Nanobody design against a mitochondrial import translocase subunit

The target is a mitochondrial import inner membrane translocase subunit from Hypocreales, or possibly one domain of it.

Target sequence: MDMLTASEQRTLEQRMQKRQVKEFMGAFGGLVEHCFNSCVDDFTSKALSSRENGCINRCVLKWMATQQRVSERFQEHNAQITQQMQK

Starting nanobody, numbered sequentially along its chain: QVQLQESGGGLVQAGGSLRLSCAASGSSVSDYIMGWYRQAPGKQRELVAVIVGDITLYADSVKGRFTISRDNAKNTVYLQMDSLRPEDTAVYYCNARFMANLLYSYWGQGTQVTVSS

In silico complex, binder last:
């Protein structure tokens, strides 16, 4: 690590970032599965109804709105910590 | 860290169309959950549309009328708004949420959309 060139360091950082994105996409699939299980009661039909599709869509969007609220609280906390360190 | 710049807002008559653009710099849009939010006067900011990977999602109030898309080559996200209604009047904000750490998100400055009857 300490002996890497700038090009080698950039390559490693890019590979770590891509792995983290791939892990997110896997977790996102789990969210979609959760919403499917919450919204679909009839597994005998091959197609989802308009109501079931709407339910899944709202379920995922609610999760995303929650994530935005969490990230705003985190950023507010970081600003408070930074301000205390500066006095 | 990504910088976002919205454009394409303006005044349009009901039933008309607008296309909003969100040009990103500093990072690739493909590493983010990209979304459009809007805030009308006196209302809370609401999520309108999201694109992540190949998945697009829409608020019920805009489904069938709005289309979110992404052009990775131009590093830009779009919101095509058709069949506009006066209740679509708001400031529209582009948001990028970092997939590698969901605690970090970034906002553009917003673009005004006004729909007259």
């Amino acid at each position: 690590m300490d002996m890497l060139t700038a090009s080698e360091q950039r390559t490693l950082e890019q590979r770590m970032q891509k792995r983290q994105v791939k892990e997110f996409m896997g977790a996102f699939g789990g969210l979609v599965e959760h919403c499917f299980n919450s919204c679909v009661d009839d597994f005998t039909s091959k197609a989802l109804s308009s109501r079931e599709n709407g339910c899944i869509n709202r379920c995922v969007l609610k999760w995303m709105a929650t994530q935005q609220r969490v990230s705003e609280r985190f950023q507010e906390h970081n600003a408070q910590i930074t301000q205390q360190m500066q006095k | 860290q990504v910088q976002l710049q919205e454009s394409g807002g303006g005044l349009v008559q009901a039933g008309g169309s607008l296309r909003l653009s969100c040009a990103a710099s500093g990072s690739s849009v493909s590493d983010y959950i990209m979304g459009w939010y809007r805030q009308a006067p006196g209302k809370q900011r609401e999520l309108v549309a999201v694109i992540v990977g190949d998945i697009t999602l829409y608020a019920d109030s805009v489904k069938g009328r709005f289309t979110i898309s992404r052009d990775n080559a131009k590093n830009t996200v779009y919101l095509q708004m058709d069949s506009l209604r006066p209740e679509d009047t708001a400031v529209y904000y582009c948001n990028a949420r970092f997939m590698a750490n969901l605690l970090y998100s970034y906002w553009g400055q917003g673009t005004q959309v006004t729909v007259s009857s």

Every structure and binding outcome here is a computational prediction, not a laboratory measurement.

1. What does A100→L/L103→F do to the starting nanobody? Both replacements enlarge side chains in CDR3, where A100 rests against target Q20, while L103 touches target F74 and hydrogen-bonds through its backbone to target S71. Result: The pair is expected to hurt binding, so the starting design remains the running best. The variant cannot be placed reliably on the target. The added bulk may crowd the interface, but either replacement could be responsible.

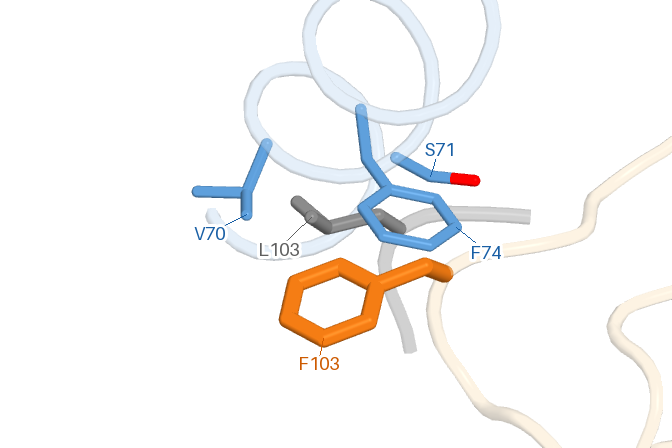
L103→F beside target V70, S71 and F74, with the old side chain in gray, the new one in orange and the target's residues in blue. Throughout, dashed lines are the polar contacts of just the one model drawn; the description keeps to bonds found in a majority of the models.

2. How does I33→T fare in CDR1, where the isoleucine lies against the ring of target F24? Result: Threonine is expected to hurt, and I33 stays. No dependable bound structure emerges. Threonine keeps the branched shape but is smaller and carries a hydroxyl, which probably makes it a poorer partner for a nonpolar ring.

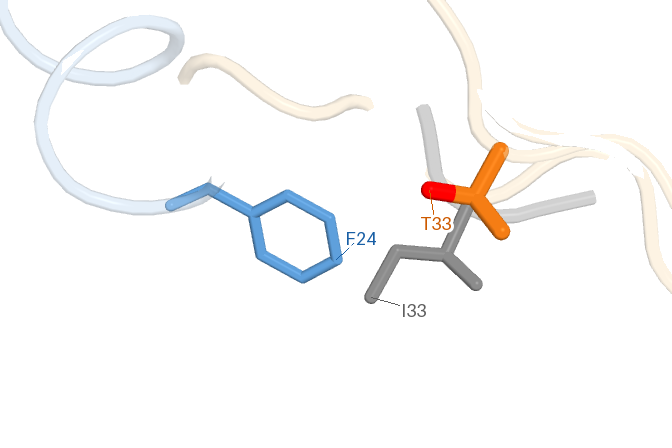
I33→T next to target F24.

3. What happens with R97→L in CDR3? The arginine leans on target Q67 and Q68 and forms hydrogen bonds with Q68 and S71. Result: This replacement is expected to help, and it joins the running best. L97 retains only the contact with Q67, but elsewhere binder N95 gains a hydrogen bond to target Q68, binder V50 reaches target L61, and binder L102 meets target Q67. A shorter, uncharged side chain may let the surrounding surface settle closer, outweighing the lost hydrogen bonds.

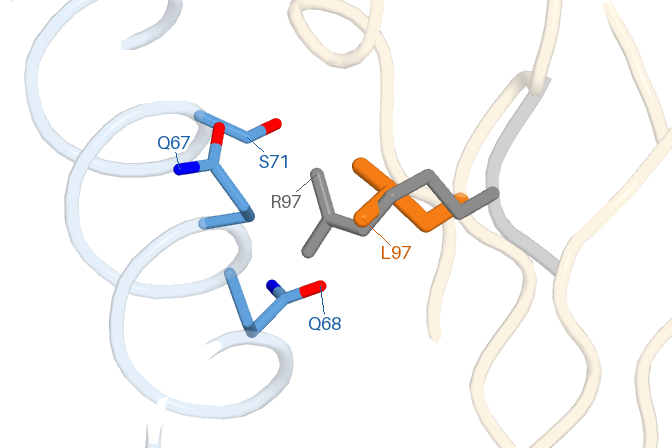
R97→L with target Q67, Q68 and S71.

4. Does moving a side chain's branch point matter, as in L103→I? This CDR3 leucine touches target F74, and its backbone bonds to target S71. Result: The swap is expected to hurt and is dropped. I103 keeps both interactions and adds a backbone hydrogen bond to target Q75. However, binder N95 loses its bond to target Q68, and binder S105 loses a backbone bond to target S71 and a bond to Q75. Branching closer to the backbone may nudge the loop out of line.

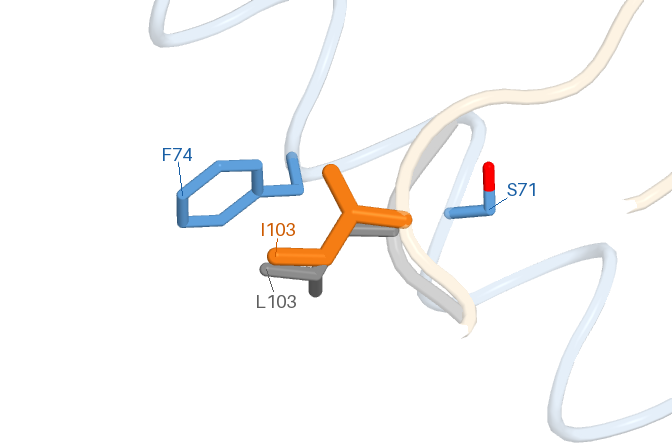
L103→I alongside target S71 and F74.

5. What comes of D31→N/M99→F? In CDR1, D31 hydrogen-bonds to target Q17 and touches V21, while M99 in CDR3 nestles among target V21, F24 and M25. Result: Together they are expected to hurt, leaving the running best unchanged. The bound arrangement is too uncertain to read contacts from. A rigid ring might fit poorly where flexible methionine sits, though this round cannot separate that from the loss of aspartate's charge.

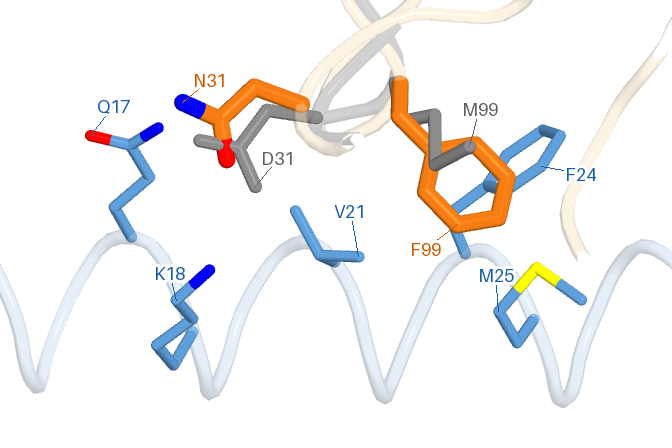
D31→N/M99→F overlaid on the earlier design's pose, near target Q17, K18, V21, F24 and M25.

6. How does CDR3 respond to L97→P, at the leucine that contacts target Q67? Result: Proline is expected to hurt badly, so L97 is retained. The prediction settles on no clear binding position. Proline restricts the backbone and removes its amide hydrogen, which could distort the base of a loop that supplies much of the interface.

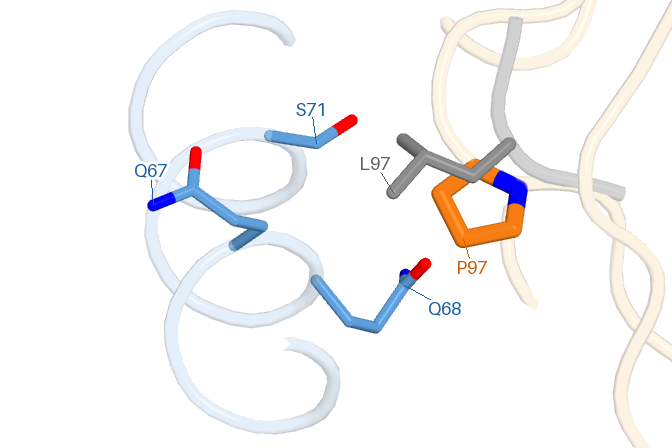
L97→P superimposed on the earlier design's pose, with target Q67, Q68 and S71.

7. What about L97→I/L103→V, both in CDR3? L97 sits against target Q67, and L103 has its side chain on target F74 and its backbone bonded to target S71. Result: This combination is expected to hurt a great deal, and both leucines stay. There is no trustworthy complex to inspect. Both new residues branch right beside the backbone, so the problem suspected in round 4 may recur, although the share due to each is unknown.

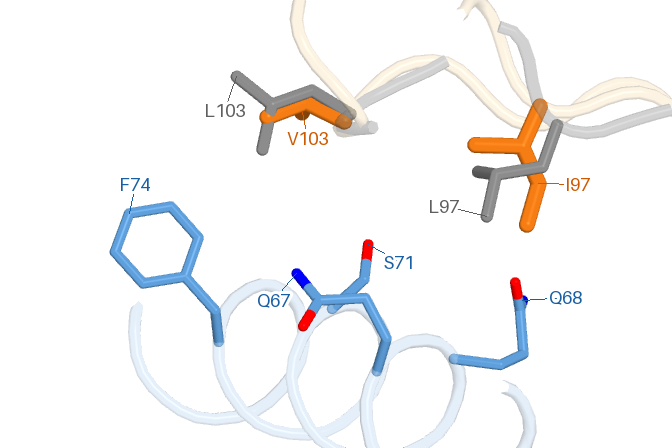
L97→I/L103→V among target Q67, Q68, S71 and F74.

8. What is the effect of D31→L/V50→F? D31 in CDR1 has a hydrogen bond to target Q17 and a contact with V21, and V50 in CDR2 touches target L61 and M64. Result: The pair is expected to help, and both replacements carry forward. L31 lies along Q17, while F50 spans target F28, V60, L61 and M64. Binder I33 gains target W63 and M64, and binder L47 also reaches M64. Contacts lapse between binder L57 and target M64, binder D60 and target R58, and binder F98 and target Q17. Fuller coverage of a hydrophobic patch by the ring is a plausible reason, but neither replacement is tested alone.

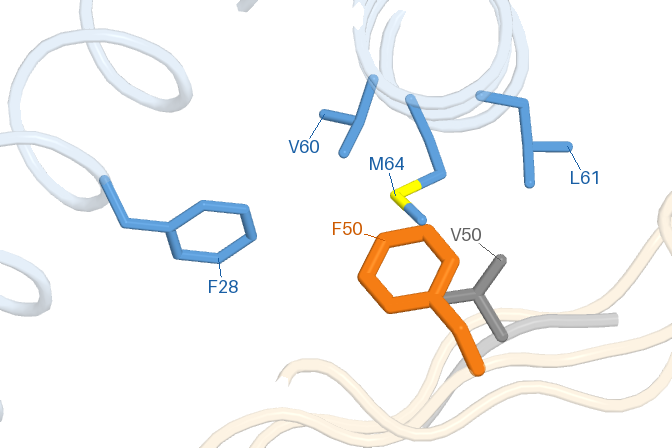
V50→F facing target F28, V60, L61 and M64.

9. What does a negative charge do at the start of CDR3, through N95→E? In the running best, the asparagine only grazes target Q68. Result: Glutamate is expected to hurt, and N95 is kept. E95 does rest against Q68, so closer contact is not enough. The cost may come from partly burying a charge without a positive partner.

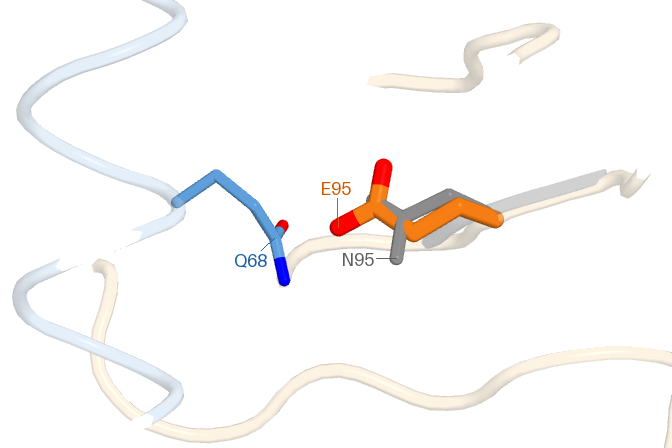
N95→E beside target Q68.

10. How does the design take I33→L/V52→Q? I33 in CDR1 now contacts target F24, W63 and M64, and V52 in CDR2 meets target F24 and F28. Result: The two are expected to hurt severely, and neither is adopted. The variant's placement on the target is unresolved. Glutamine brings a polar amide to an aromatic surface and leucine reshapes a neighboring contact, so either might disturb the hydrophobic center of the interface.

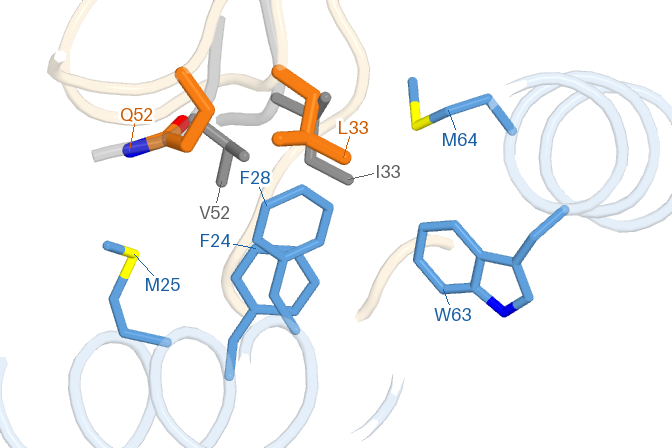
I33→L/V52→Q with target F24, M25, F28, W63 and M64.

11. Does the type of ring matter in Y104→H? This CDR3 tyrosine lies against target F74. Result: Binding is expected to stay about the same, and the running best keeps its tyrosine. H104 touches F74 too, suggesting that a smaller ring can serve here and that the tyrosine hydroxyl contributes little.

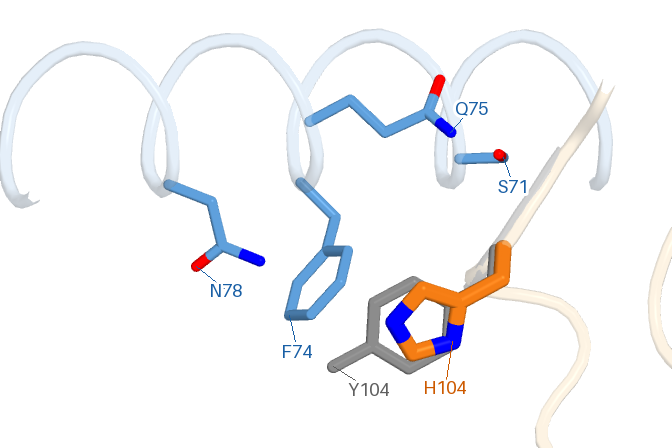
Y104→H near target S71, F74, Q75 and N78.

12. What follows from L57→F/Y58→V in CDR2? Binder L57 touches target N57 and V60, and binder Y58 uses its backbone to hydrogen-bond with target N57. Result: These replacements are expected to help, and the variant becomes the running best. Binder F57 covers target F28, V60 and L61, and binder V58 preserves the backbone bond. Binder D60 regains its contact with target R58, while binder I55 loses target F28. The new ring probably suits the same nonpolar patch that binder F50 occupies, though the valine could also contribute.

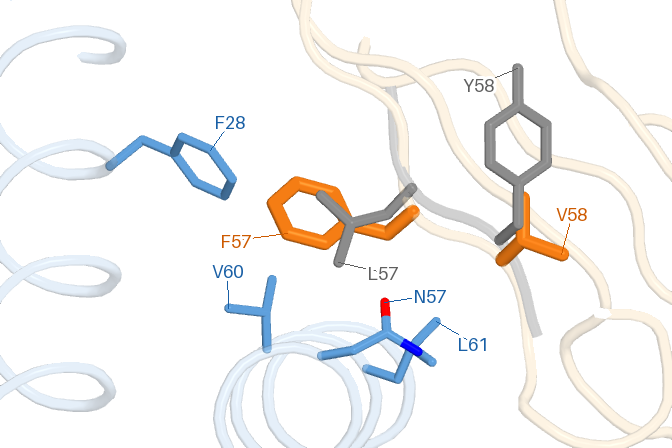
Binder L57→F/Y58→V opposite target F28, N57, V60 and L61.

13. What if G53→S adds a small side chain to CDR2, at a glycine with no consistent contact with the target? Result: Little difference is expected, so G53 remains. The serine reaches target M25, but a small polar group probably gains little from touching a methionine.

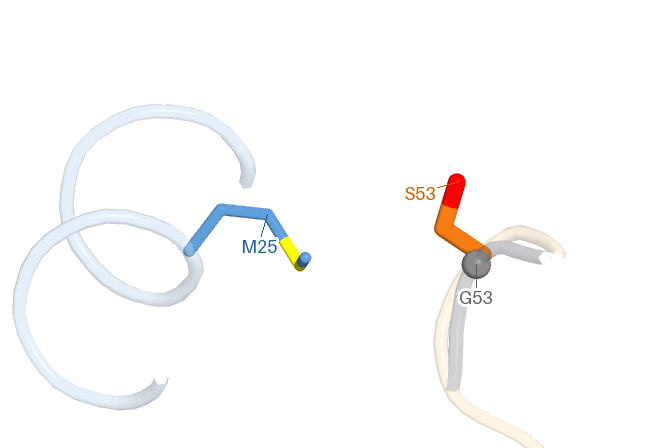
G53→S next to target M25.

14. How does M99→K play out in CDR3, where the methionine now contacts target V21 and F24? Result: Lysine is expected to hurt greatly and is discarded. K99 touches the same residues, so the contacts alone do not explain the drop. Both side chains are long and flexible, but lysine ends in a positive charge, which is probably costly to draw out of water onto this greasy surface.

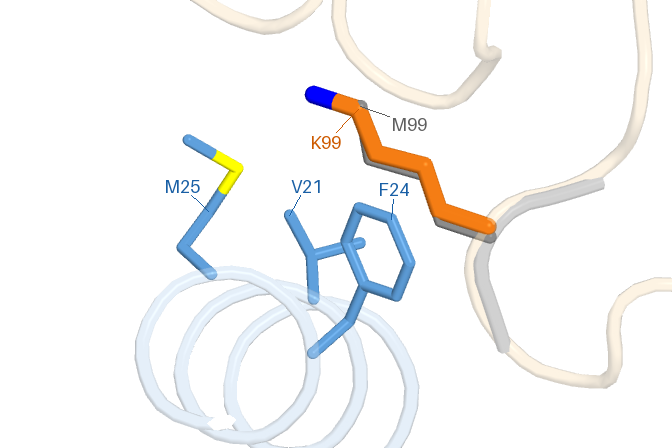
M99→K among target V21, F24 and M25.

15. What does shortening a CDR1 side chain with L31→V do? The leucine rests on target Q17. Result: The expected effect is about neutral, and L31 stays in the running best. V31 contacts both Q17 and V21 on the target. This position seems to accept either aliphatic shape, with no evident benefit from the added contact.

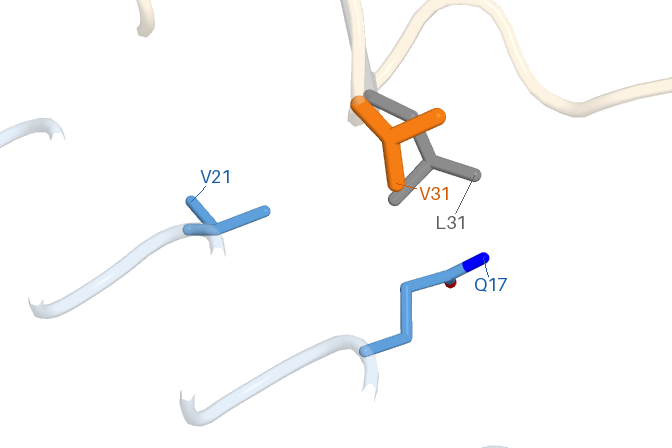
L31→V alongside target Q17 and V21.

16. Where does V52→I/M99→F lead? V52 in CDR2 sits against target F24, M25 and F28, and M99 in CDR3 against target V21 and F24. Result: Enlarging both is expected to hurt considerably, so the running best stands. The new residues keep those partners, but binder F50 loses target F28 and binder A100 loses target Q20. Extra bulk around target F24 may push other parts of the binder away. Phenylalanine at 99 also features in round 5, but again it is not tested alone.

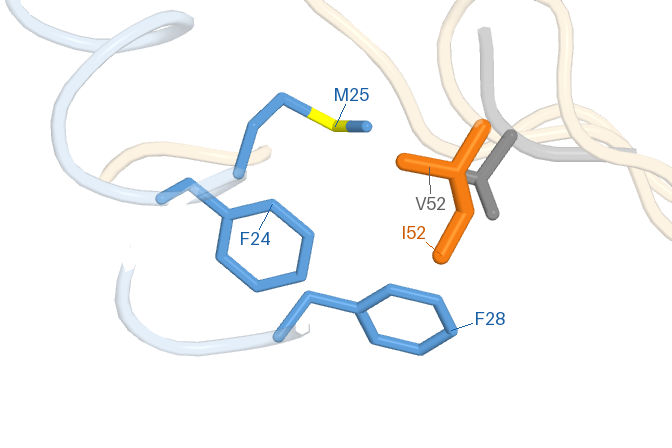
V52→I facing target F24, M25 and F28.

17. What happens near the end of CDR3 with S105→P? The serine hydrogen-bonds to target Q68, S71 and Q75, with backbone bonds to S71 and Q75 as well. Result: The replacement is expected to hurt, and S105 is retained. P105 merely touches S71. Binder L103 also loses its backbone bond to target S71, binder Y104 loses target F74, and binder I33 loses target W63. Proline has neither a hydroxyl nor an amide hydrogen, which likely explains why this polar network comes apart.

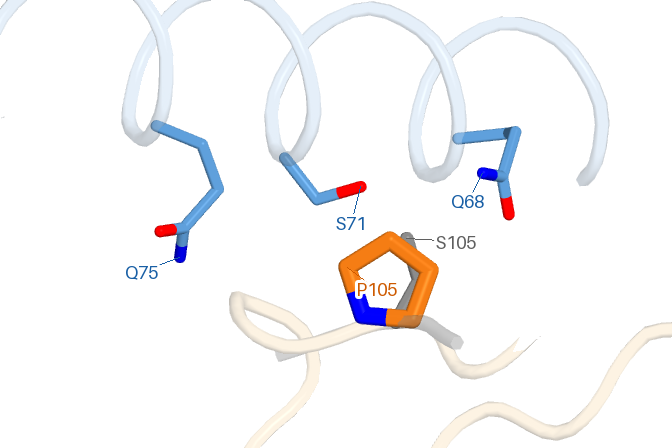
S105→P with target Q68, S71 and Q75.

18. How do the tyrosines of F57→Y/L102→Y fare? Binder F57 in CDR2 covers target F28, V60 and L61, and L102 in CDR3 contacts target F24, W63 and Q67. Result: They are expected to hurt sharply, and both are set aside. No convincing bound arrangement is found. A buried hydroxyl at binder position 57 or an oversized ring at 102 could each account for this.

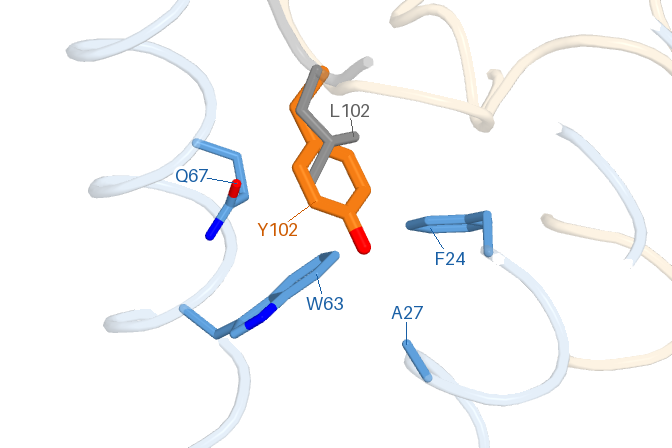
L102→Y among target F24, A27, W63 and Q67.

19. What does F98→L change in CDR3, where the phenylalanine only brushes target Q20? Result: Leucine is expected to help, and it enters the running best. L98 makes no lasting contact with the target, so the contacts do not explain the gain. An indirect effect on the loop's shape is one possibility.

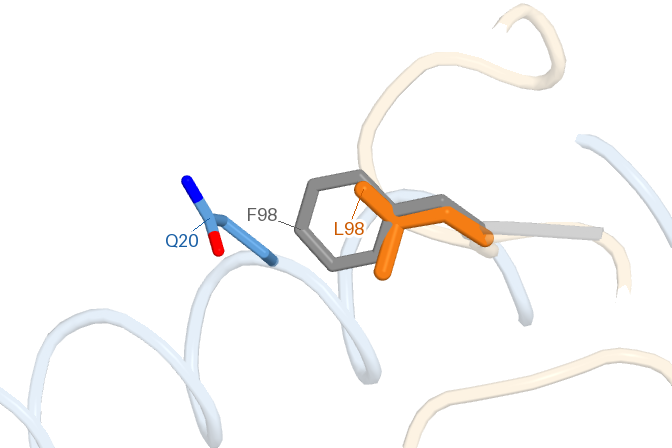
F98→L beside target Q20.

The best design overall is the one from round 19, which carries D31→L/V50→F/L57→F/Y58→V/R97→L/F98→L. It is predicted to bind far better than the starting nanobody, and its interface is modelled with confidence.

Final sequence: QVQLQESGGGLVQAGGSLRLSCAASGSSVSLYIMGWYRQAPGKQRELVAFIVGDITFVADSVKGRFTISRDNAKNTVYLQMDSLRPEDTAVYYCNALLMANLLYSYWGQGTQVTVSS

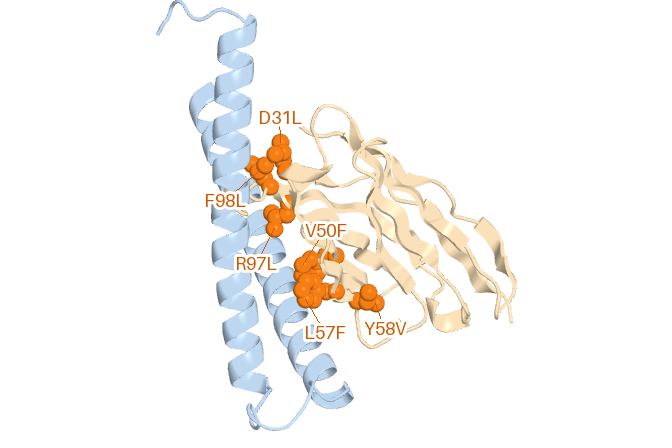
The whole final complex, with the target in pale blue, the binder in pale orange and the side chains that differ from the start as orange spheres.

For this helical target, the predictions favor a closely fitted hydrophobic center. Phenylalanines at binder positions 50 and 57 cover target F28, V60 and L61, although each arrives with a second replacement. Around target F24, they favor the moderately sized nonpolar side chains of binder I33, V52, M99 and L102. In CDR3, leucine is preferred to arginine at 97, to phenylalanine at 98 and to isoleucine at 103.

Polar contacts border that center in the favored design. Binder S105 and the backbone of L103 hold the target helix around S71, and binder N95 bonds to target Q68. At the other end, the backbone of binder V58 bonds to target N57, and binder D60 forms a salt bridge with target R58. There is some latitude for valine at binder position 31, serine at 53 and histidine at 104.

The predictions disfavor glutamate at binder position 95, lysine at 99, threonine at 33 and proline at 97 or 105. Paired replacements also caution against adding bulk or polarity around target F24. Throughout, the predictions appear to favor a side chain that matches the local chemistry and shape over one that simply adds a contact.